# Side-chain swaps in a minibinder against a hamster salivary protein

This site posed the problem of covering nonpolar side chains on β-strands while also accommodating the polar groups and acidic loops around them. Burying carbon generally pays, whereas taking water from a carboxylate or a backbone carbonyl carries a cost unless a new partner is supplied. The target was the male-specific submandibular salivary gland protein of the golden hamster, Mesocricetus auratus.

Target sequence: AQHQNLEVSPSEVDGKWHSLYIAADNKSKVSEGGPLRVYVKHLECSDECQTFTIKFYTKVENVCQEHRVVGRKGKDGKYITDFSGQNYFHVVEKADDTMTFHNVNVDDSGKTNVILVVGKGESSSIEQKQRFEKTAEKYDIPKENIEHLVTTDTCNQ

The binder was a helical miniprotein of 86 residues.

Starting sequence: SKVAQTQRAIRRWQNLLNQPADLQAFLNLKFYIKVFIKRAKQFREEAGRQGNRGAQRQLQQQIRQLQRLLRRAKRRVREAKRRAQQ

Computed backbone of the complex, before any changes:
């Protein structure tokens, strides 16, 4: 269905998460060294999920740097936050062990569509990979633009 | 050491900023430098807590160098953006 924007609750969101896969129509943003290659560690929402807090790492020169961003729900139901440009994100899929986001990033290079799936475990399954590939296809993101984040996550803090 | 790690990053980014590259490459460099400045300030605060005044002073100097590199990266992004729009 068009305009899928899944509502979430704190019980569905709060806690430890790990970035499993990410994909973007501008691959340079999410490949090694890209500014949107984010290793999620913790998610939390508050005020009936009107506020969405993300704690994640980026890796620069093999140094992990922790970031904390706060997204506030806008009029269209998407969360708005600043990180390497302006970002508009929302949940597009939920499962028992995963949650998938669509984010639009806007910076000097223009708009980039990003799909990110996070999971509760520190590893991923072939089923999770296949599900993510189908989601990326729905957003017209080439399969070769998919990055397997969980296998490259050296930021264990 | 944290001082040595910071100096290696400075040298690498100085070199890359002097070479031709496309818009995305310079955007990535701007991000790298911006994020690392935050981390270098943390290294400086750690050195201060440990009473290591030598490292603290070196990191302060390196942070100023990184801030100059960030200004250079912003310029390279503007130049590359104009070239890409022609």
């Amino acid at each position: 269905a068009q305009h899928q924007n899944l509502e979430v609750s704190p019980s569905e969101v709060d806690g430890k998460w790990h970035s499993l896969y990410i994909a973007a129509d501008n691959k340079s943003k999410v490949s090694e060294g890209g500014p949107l290659r984010v290793y999620v560690k913790h998610l939390e929402c508050s005020d009936e999920c009107q506020t969405f807090t993300i704690k994640f790492y980026t890796k620069v020169e093999n140094v992990c740097q922790e970031h904390r961003v706060v997204g506030r729900k806008g009029k269209d139901g998407k969360y708005i936050t600043d990180f390497s440009g302006q970002n508009y994100f929302h949940v597009v899929e939920k499962a028992d062990d995963t949650m998938t986001f669509h984010n639009v990033n806007v910076d000097d290079s223009g708009k980039t569509n990003v799909i990110l799936v996070v999971g509760k475990g520190e590893s991923s399954s072939i089923e999770q990979k296949q599900r993510f590939e189908k989601t990326a296809e729905k957003y017209d993101i080439p399969k070769e633009n998919i990055e397997h984040l969980v296998t490259t996550d050296t930021c264990n803090q | 050491s944290k001082v040595a790690q910071t100096q290696r990053a400075i040298r690498r980014w100085q070199n890359l900023l002097n070479q031709p590259a496309d818009l995305q490459a310079f955007l990535n460099l701007k991000f790298y430098i911006k994020v690392f400045i935050k981390r270098a300030k943390q290294f400086r605060e750690e050195a201060g807590r440990q009473g290591n005044r030598g490292a603290q002073r070196q990191l302060q100097q390196q942070i100023r160098q990184l801030q100059r590199l960030l200004r250079r990266a912003k310029r390279r992004v503007r130049e590359a953006k104009r070239r890409a729009q022609q």

All structures and binding effects here came from computation, not from measurement. Each variant was built on the template, meaning the best design up to that point, and was judged against it.

1. F43W was favored by the calculation and entered the template. Phe43, on the binder's second helix, had made no lasting contact with the target, whereas the larger indole reached target Val63. Binder Phe36 also gained a contact with target Glu61. The benefit plausibly came from covering more nonpolar strand surface.

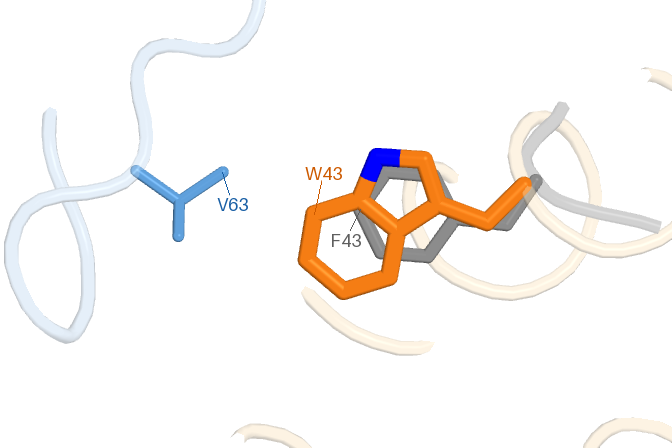
F43W is shown beside target Val63, with the old side chain gray, the new one orange and the target blue. In every panel, a dashed line is a polar contact in that particular model; only those that persist from model to model count as bonds in the text.

2. F31T came out far behind in the prediction. Phe31, on helix 2, had rested against target Pro35, Thr58 and Phe83, and with threonine there the binder could not be placed reliably. A short, polar branch presumably could not fill the space the ring had occupied.

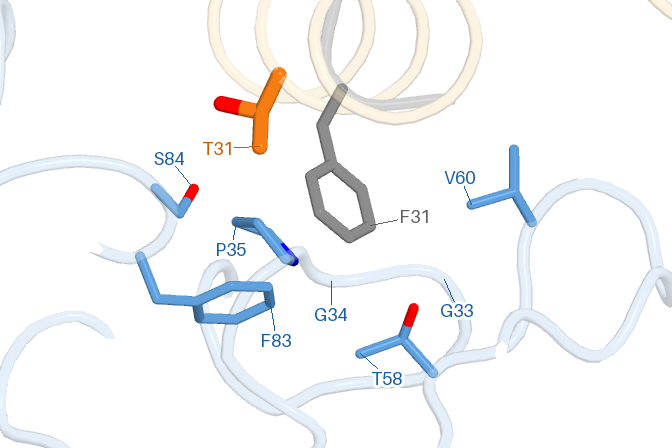
F31T is shown with target residues including Pro35, Thr58 and Phe83.

3. Q5M+K81R was disfavored. On helix 1, Gln5 had hydrogen-bonded to the backbone of target Glu61, while methionine only grazed target Val63. On helix 3, arginine preserved the lysine's salt bridge to target Asp108, and binder Leu27 gained a contact with that aspartate. The lost hydrogen bond was a possible cause, but the swaps were not separated.

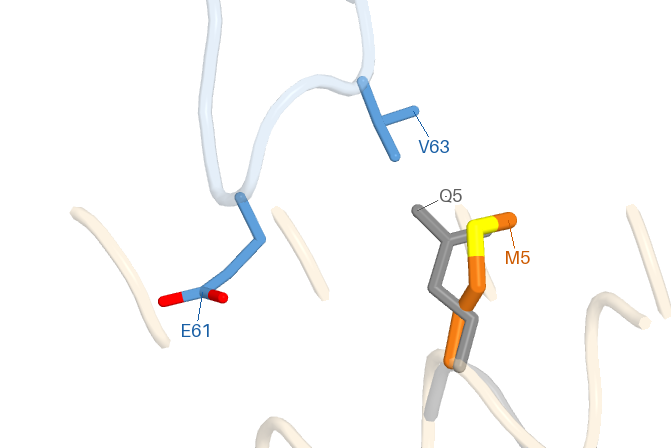
Q5M is shown near target Glu61 and Val63.

4. The calculation strongly disfavored F31Y+F36K. No dependable binding arrangement emerged. The swaps added a hydroxyl to the ring facing target Pro35, Thr58 and Phe83, and put a charge where binder Phe36 had covered target Val60 and Glu61. Either polar group could have been costly to bury.

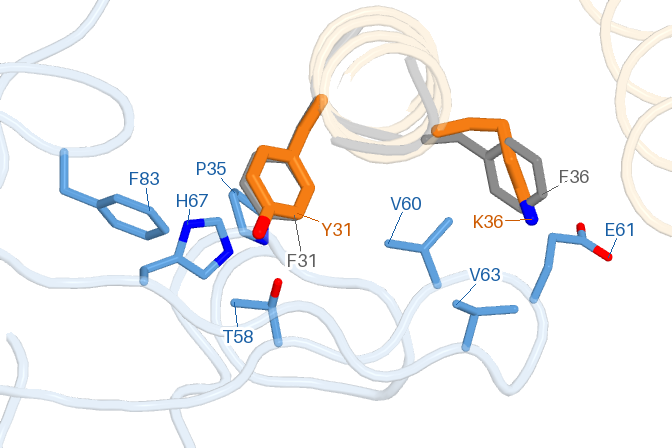
F31Y+F36K is overlaid on the template's pose, near target Pro35, Thr58, Val60, Glu61 and Phe83.

5. F31D fell far behind the template. With aspartate replacing the ring that had met target Pro35, Thr58 and Phe83, the binder's position was again uncertain. A small, strongly hydrated carboxylate was probably a poor match for this largely nonpolar patch.

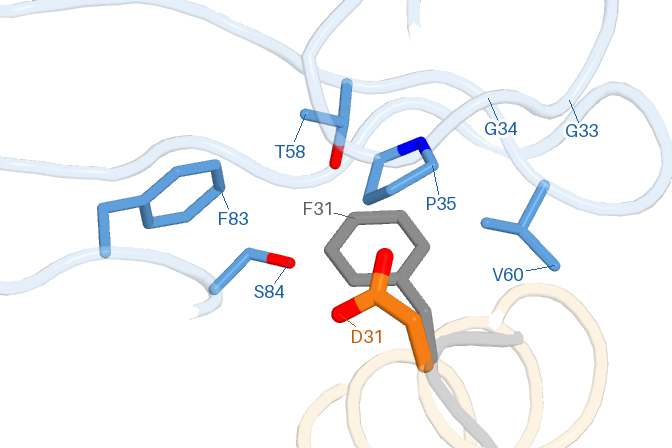
F31D is overlaid on the template's pose, near target Pro35, Thr58 and Phe83.

6. W13N was heavily disfavored. From helix 1, Trp13 had lain against target Val60 and Glu61. Asparagine held no consistent contact and the binder adopted a different pose, suggesting that the broad indole had helped to set its orientation.

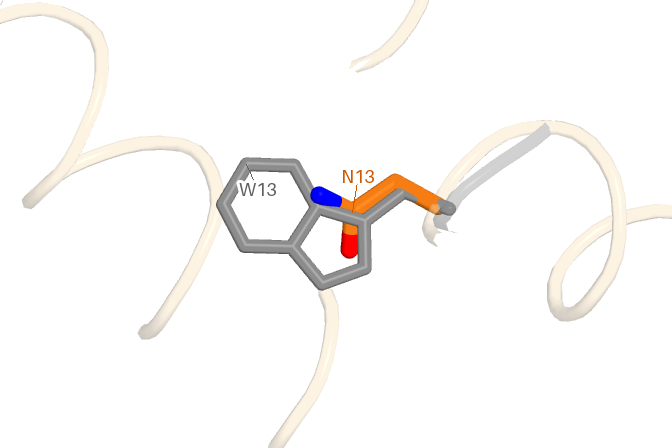
W13N is shown with the old binder laid onto the variant's pose and no target residue drawn.

7. A9L came out behind. Leucine touched target Glu61 as alanine had, but its helix 1 neighbors suffered: Gln5 lost its hydrogen bond to that residue's backbone, and Trp13 left target Val60 and Glu61. The extra bulk seemed to prop the helix away from the surface.

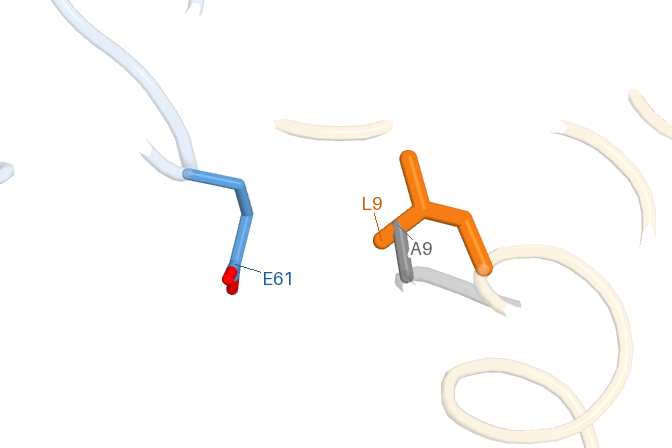
A9L is shown beside target Glu61.

8. L27H+Y32L trailed the template in the prediction. On helix 2, His27 traded leucine's contact with target Ser109 for hydrogen bonds to target Asp107 and Asp108. Leu32 still touched target Val60 but lacked tyrosine's hydrogen bond to the target Gly33 backbone. Among other shifts, binder Lys30 gained a salt bridge to target Asp108, and binder Phe31 left target Thr58. The added polar contacts apparently did not repay the losses.

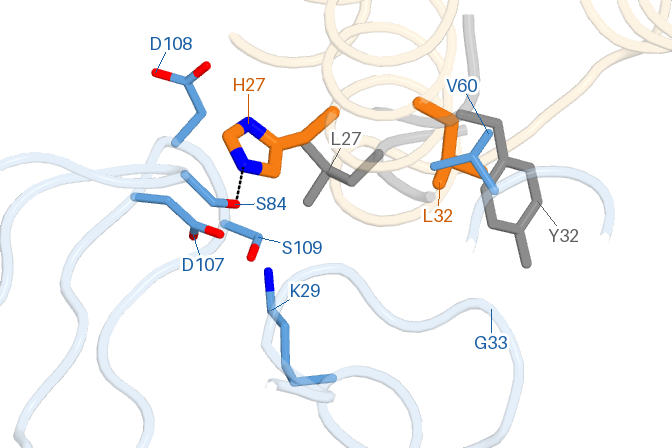
L27H+Y32L is shown with target Gly33, Val60, Asp107, Asp108 and Ser109.

9. Y32S+A84L came out far ahead, and both swaps were carried forward. Ser32 gave up the hydrogen bond to target Gly33 and only brushed that residue and Val60, while position 84 on helix 3 had no stable target contact before or after. Elsewhere, binder Gln24 gained a hydrogen bond to target Ser109, binder Arg39 gained one to the target Cys64 backbone, and binder Leu27 met target Asp108, although binder Gln5 lost its bond. Removing the tyrosine may have let helix 2 settle, or leucine may have steadied the binder's fold; neither swap was tested alone.

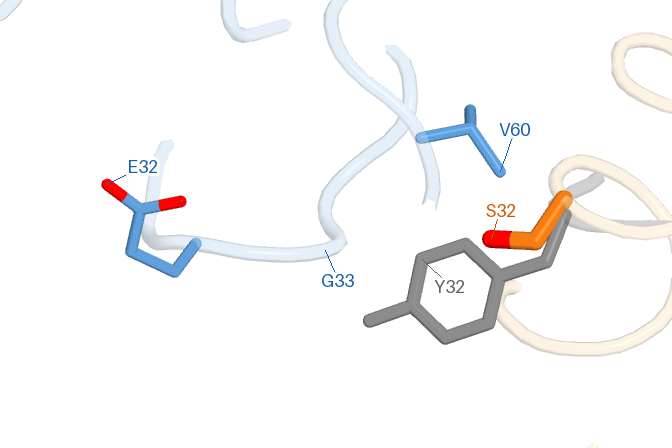
Y32S is shown near target Glu32, Gly33 and Val60.

10. L27Y+V35F was strongly disfavored. Val35, on helix 2, had fitted against target Val60, Gln65 and His67, yet the larger phenylalanine merely skimmed the first two. Tyr27 lay against target Asp107 and Asp108 instead of Asp108 and Ser109. Despite some gains elsewhere, binder Ala9, Phe31 and Phe36 all lost packing, as though the added bulk had disturbed the binder's seating.

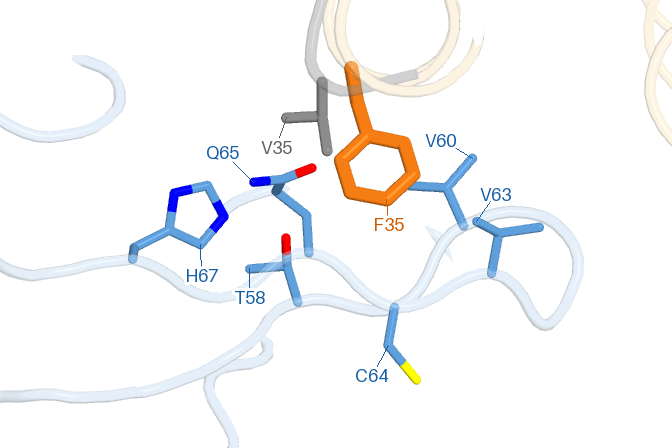
V35F is shown with target residues including Val60, Gln65 and His67.

11. The prediction put L27F+K38R behind. Phe27 shifted from target Ser109 toward Asp107, much as tyrosine had. Further along helix 2, Arg38 kept lysine's contact with target Gln65 and added a hydrogen bond to the target Glu66 backbone. Binder Phe31 again left target Thr58, a loss shared by all the variants with a ring at position 27, though each carried a second swap.

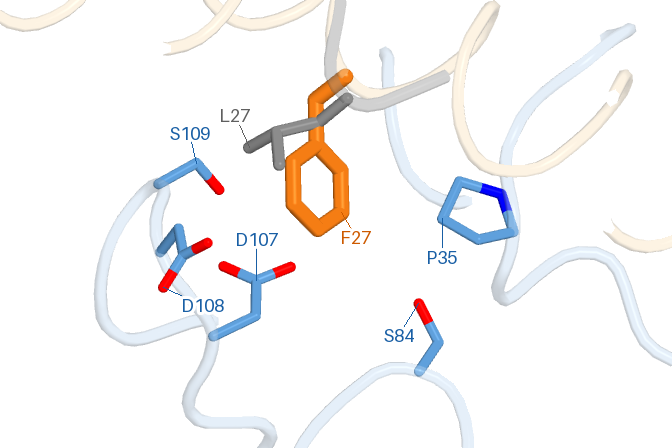
L27F is shown with target Asp107, Asp108 and Ser109.

12. R12Q+N28H came out far behind. Arg12, on helix 1, had formed a salt bridge with target Glu61, which the shorter, neutral glutamine hardly reached; binder Ala9 also lost touch with it. On helix 2, His28 hydrogen-bonded to the backbone of target Gly33, whereas asparagine had used that of target Ser28. The missing charge pair was the likelier cause, although this variant alone could not establish that.

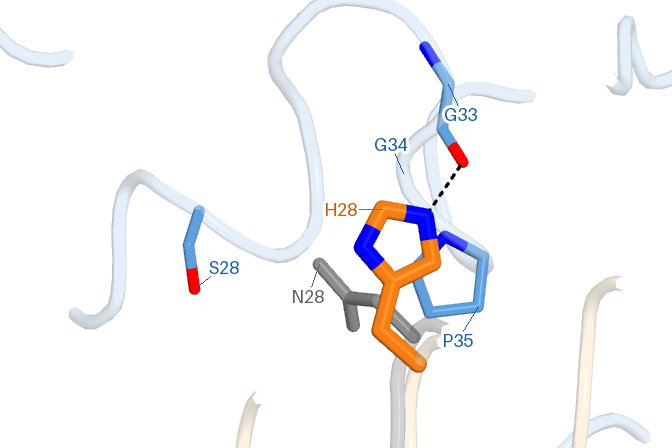
N28H is shown near target Ser28, Gly33, Gly34 and Pro35.

13. R39I was favored and became part of the template. Arg39, on helix 2, had touched target Val63 and hydrogen-bonded to the target Cys64 backbone. Isoleucine gave up that bond but nestled against both target Val63 and Gln65. Binder Gln5 recovered its hydrogen bond, while binder Gln24 and Val35 lost some packing. A compact, branched hydrocarbon appeared to suit this strand better than a long, charged chain.

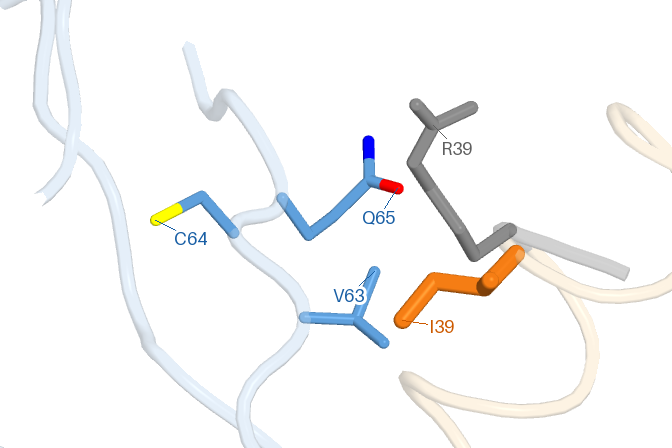
R39I is shown beside target Val63, Cys64 and Gln65.

14. Q5W came out about level and was not kept. Tryptophan retained the hydrogen bond to the target Glu61 backbone and added packing against target Val63, with no clear predicted gain. Since glutamine and tryptophan can donate a side-chain hydrogen bond and methionine cannot, a donor may have mattered more than size here.

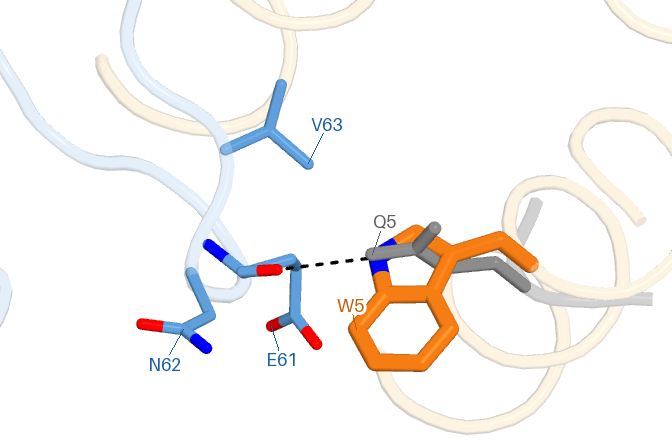
Q5W is shown beside target Glu61, Asn62 and Val63.

15. N28H alone left the prediction essentially unchanged, so the template kept asparagine. The hydrogen bond again moved from the backbone of target Ser28 to that of Gly33, apparently an even trade. This pointed to R12Q as the main liability in variant 12, with the caveat that the template had since acquired Ile39.

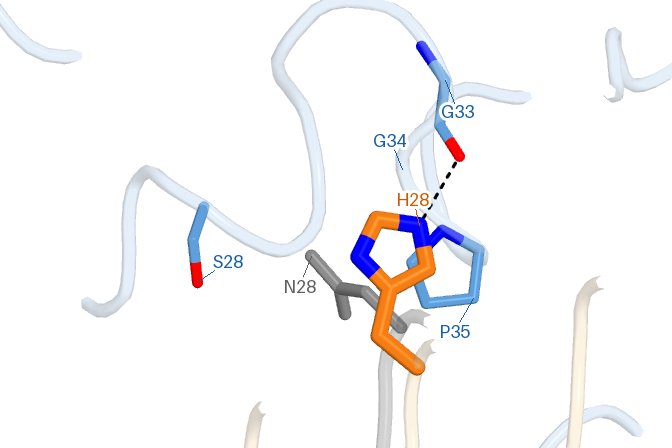
N28H is shown with target Ser28, Gly33, Gly34 and Pro35.

16. The calculation disfavored I39L. Leucine held on to target Val63 but lost target Gln65. The two side chains are isomers, so shape was the probable explanation: branching close to the backbone seemed to let isoleucine meet both strand residues.

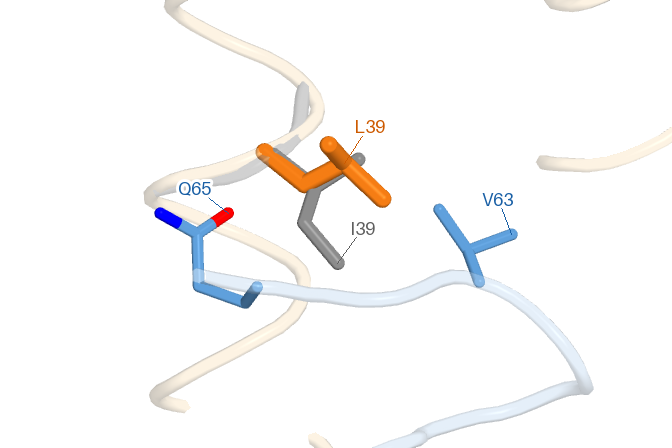
I39L is shown beside target Val63 and Gln65.

17. F31V landed far behind. The template's phenylalanine had contacted target Pro35, Thr58, Phe83 and Ser84, whereas valine scarcely reached Pro35. Binder Leu23 and Lys81 also lost packing against target Ser109 and Asp108, respectively. Nonpolar character without the ring's reach was evidently not enough.

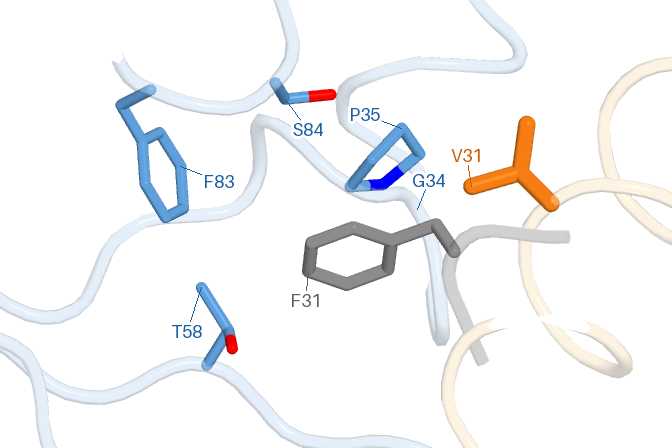
F31V is shown with target Pro35, Thr58, Phe83 and Ser84.

18. F31Y+K81R was disfavored. Tyr31 stayed against target Pro35 and Phe83, but hydrogen-bonded to target Thr58 in place of packing there and lost target Ser84. Arg81 kept lysine's packing and salt bridge with target Asp108. Burying the hydroxyl may have cost more than its bond returned, though K81R was never tested alone and could have contributed.

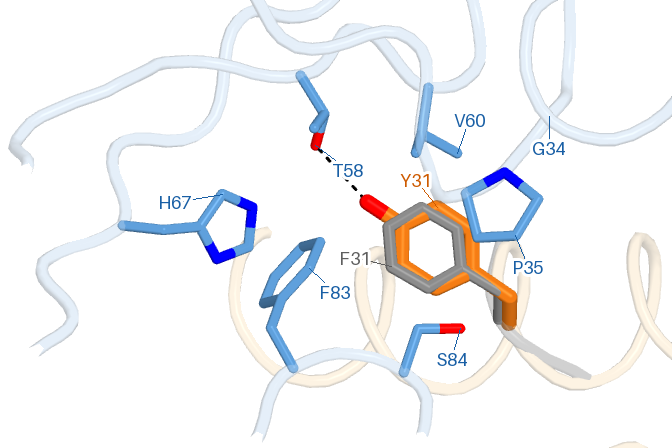
F31Y is shown with target Pro35, Thr58, Phe83 and Ser84.

The best design overall was variant 13, carrying Y32S+R39I+F43W+A84L. It came out far ahead of the starting design, and its interface was predicted with confidence.

Final sequence: SKVAQTQRAIRRWQNLLNQPADLQAFLNLKFSIKVFIKIAKQWREEAGRQGNRGAQRQLQQQIRQLQRLLRRAKRRVREAKRRLQQ

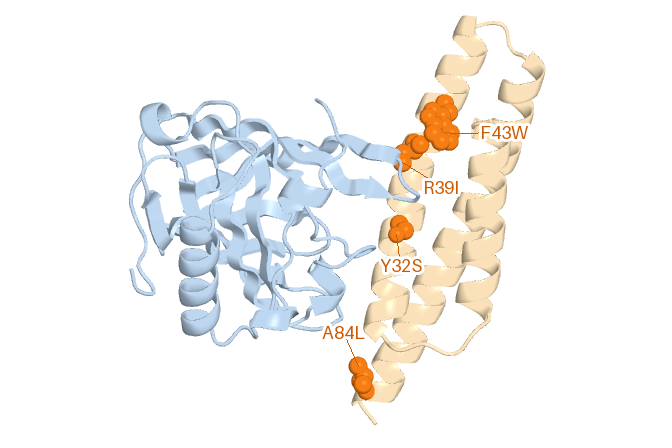
The final complex is shown with the target pale blue, the binder pale orange and the side chains that differ from the start as orange spheres.

The predictions favored a binder built around two aromatic side chains: Phe31 against target Pro35, Thr58, Phe83 and Ser84, and Trp13 against target Val60 and Glu61. Every smaller replacement tried at either position was strongly disfavored. Along helix 2, Val35, Phe36, Ile39 and Trp43 formed a nonpolar ridge over target Val60, Val63 and Gln65. Single swaps supported a β-branched isoleucine at binder position 39 and a large indole at 43.

Around that core, the favored design met each acidic loop with a positive charge, pairing binder Arg12 with target Glu61 and binder Lys81 with target Asp108, though only the first charge was ever removed. It kept a small residue at binder position 9, leucine at 27, and hydrogen-bond donors at 5 and 28, where there was some latitude. Binder Ser32 and Leu84 were strongly favored as a pair, despite making little direct contact.

The predictions argued against shrinking either aromatic anchor or enlarging binder Ala9. Less certainly, because the swaps came in pairs, they also argued against rings at binder positions 27 and 35, a hydroxyl on the ring at 31, and a charge at 36. New polar contacts at the rim did not raise predicted binding when core packing was lost along with them.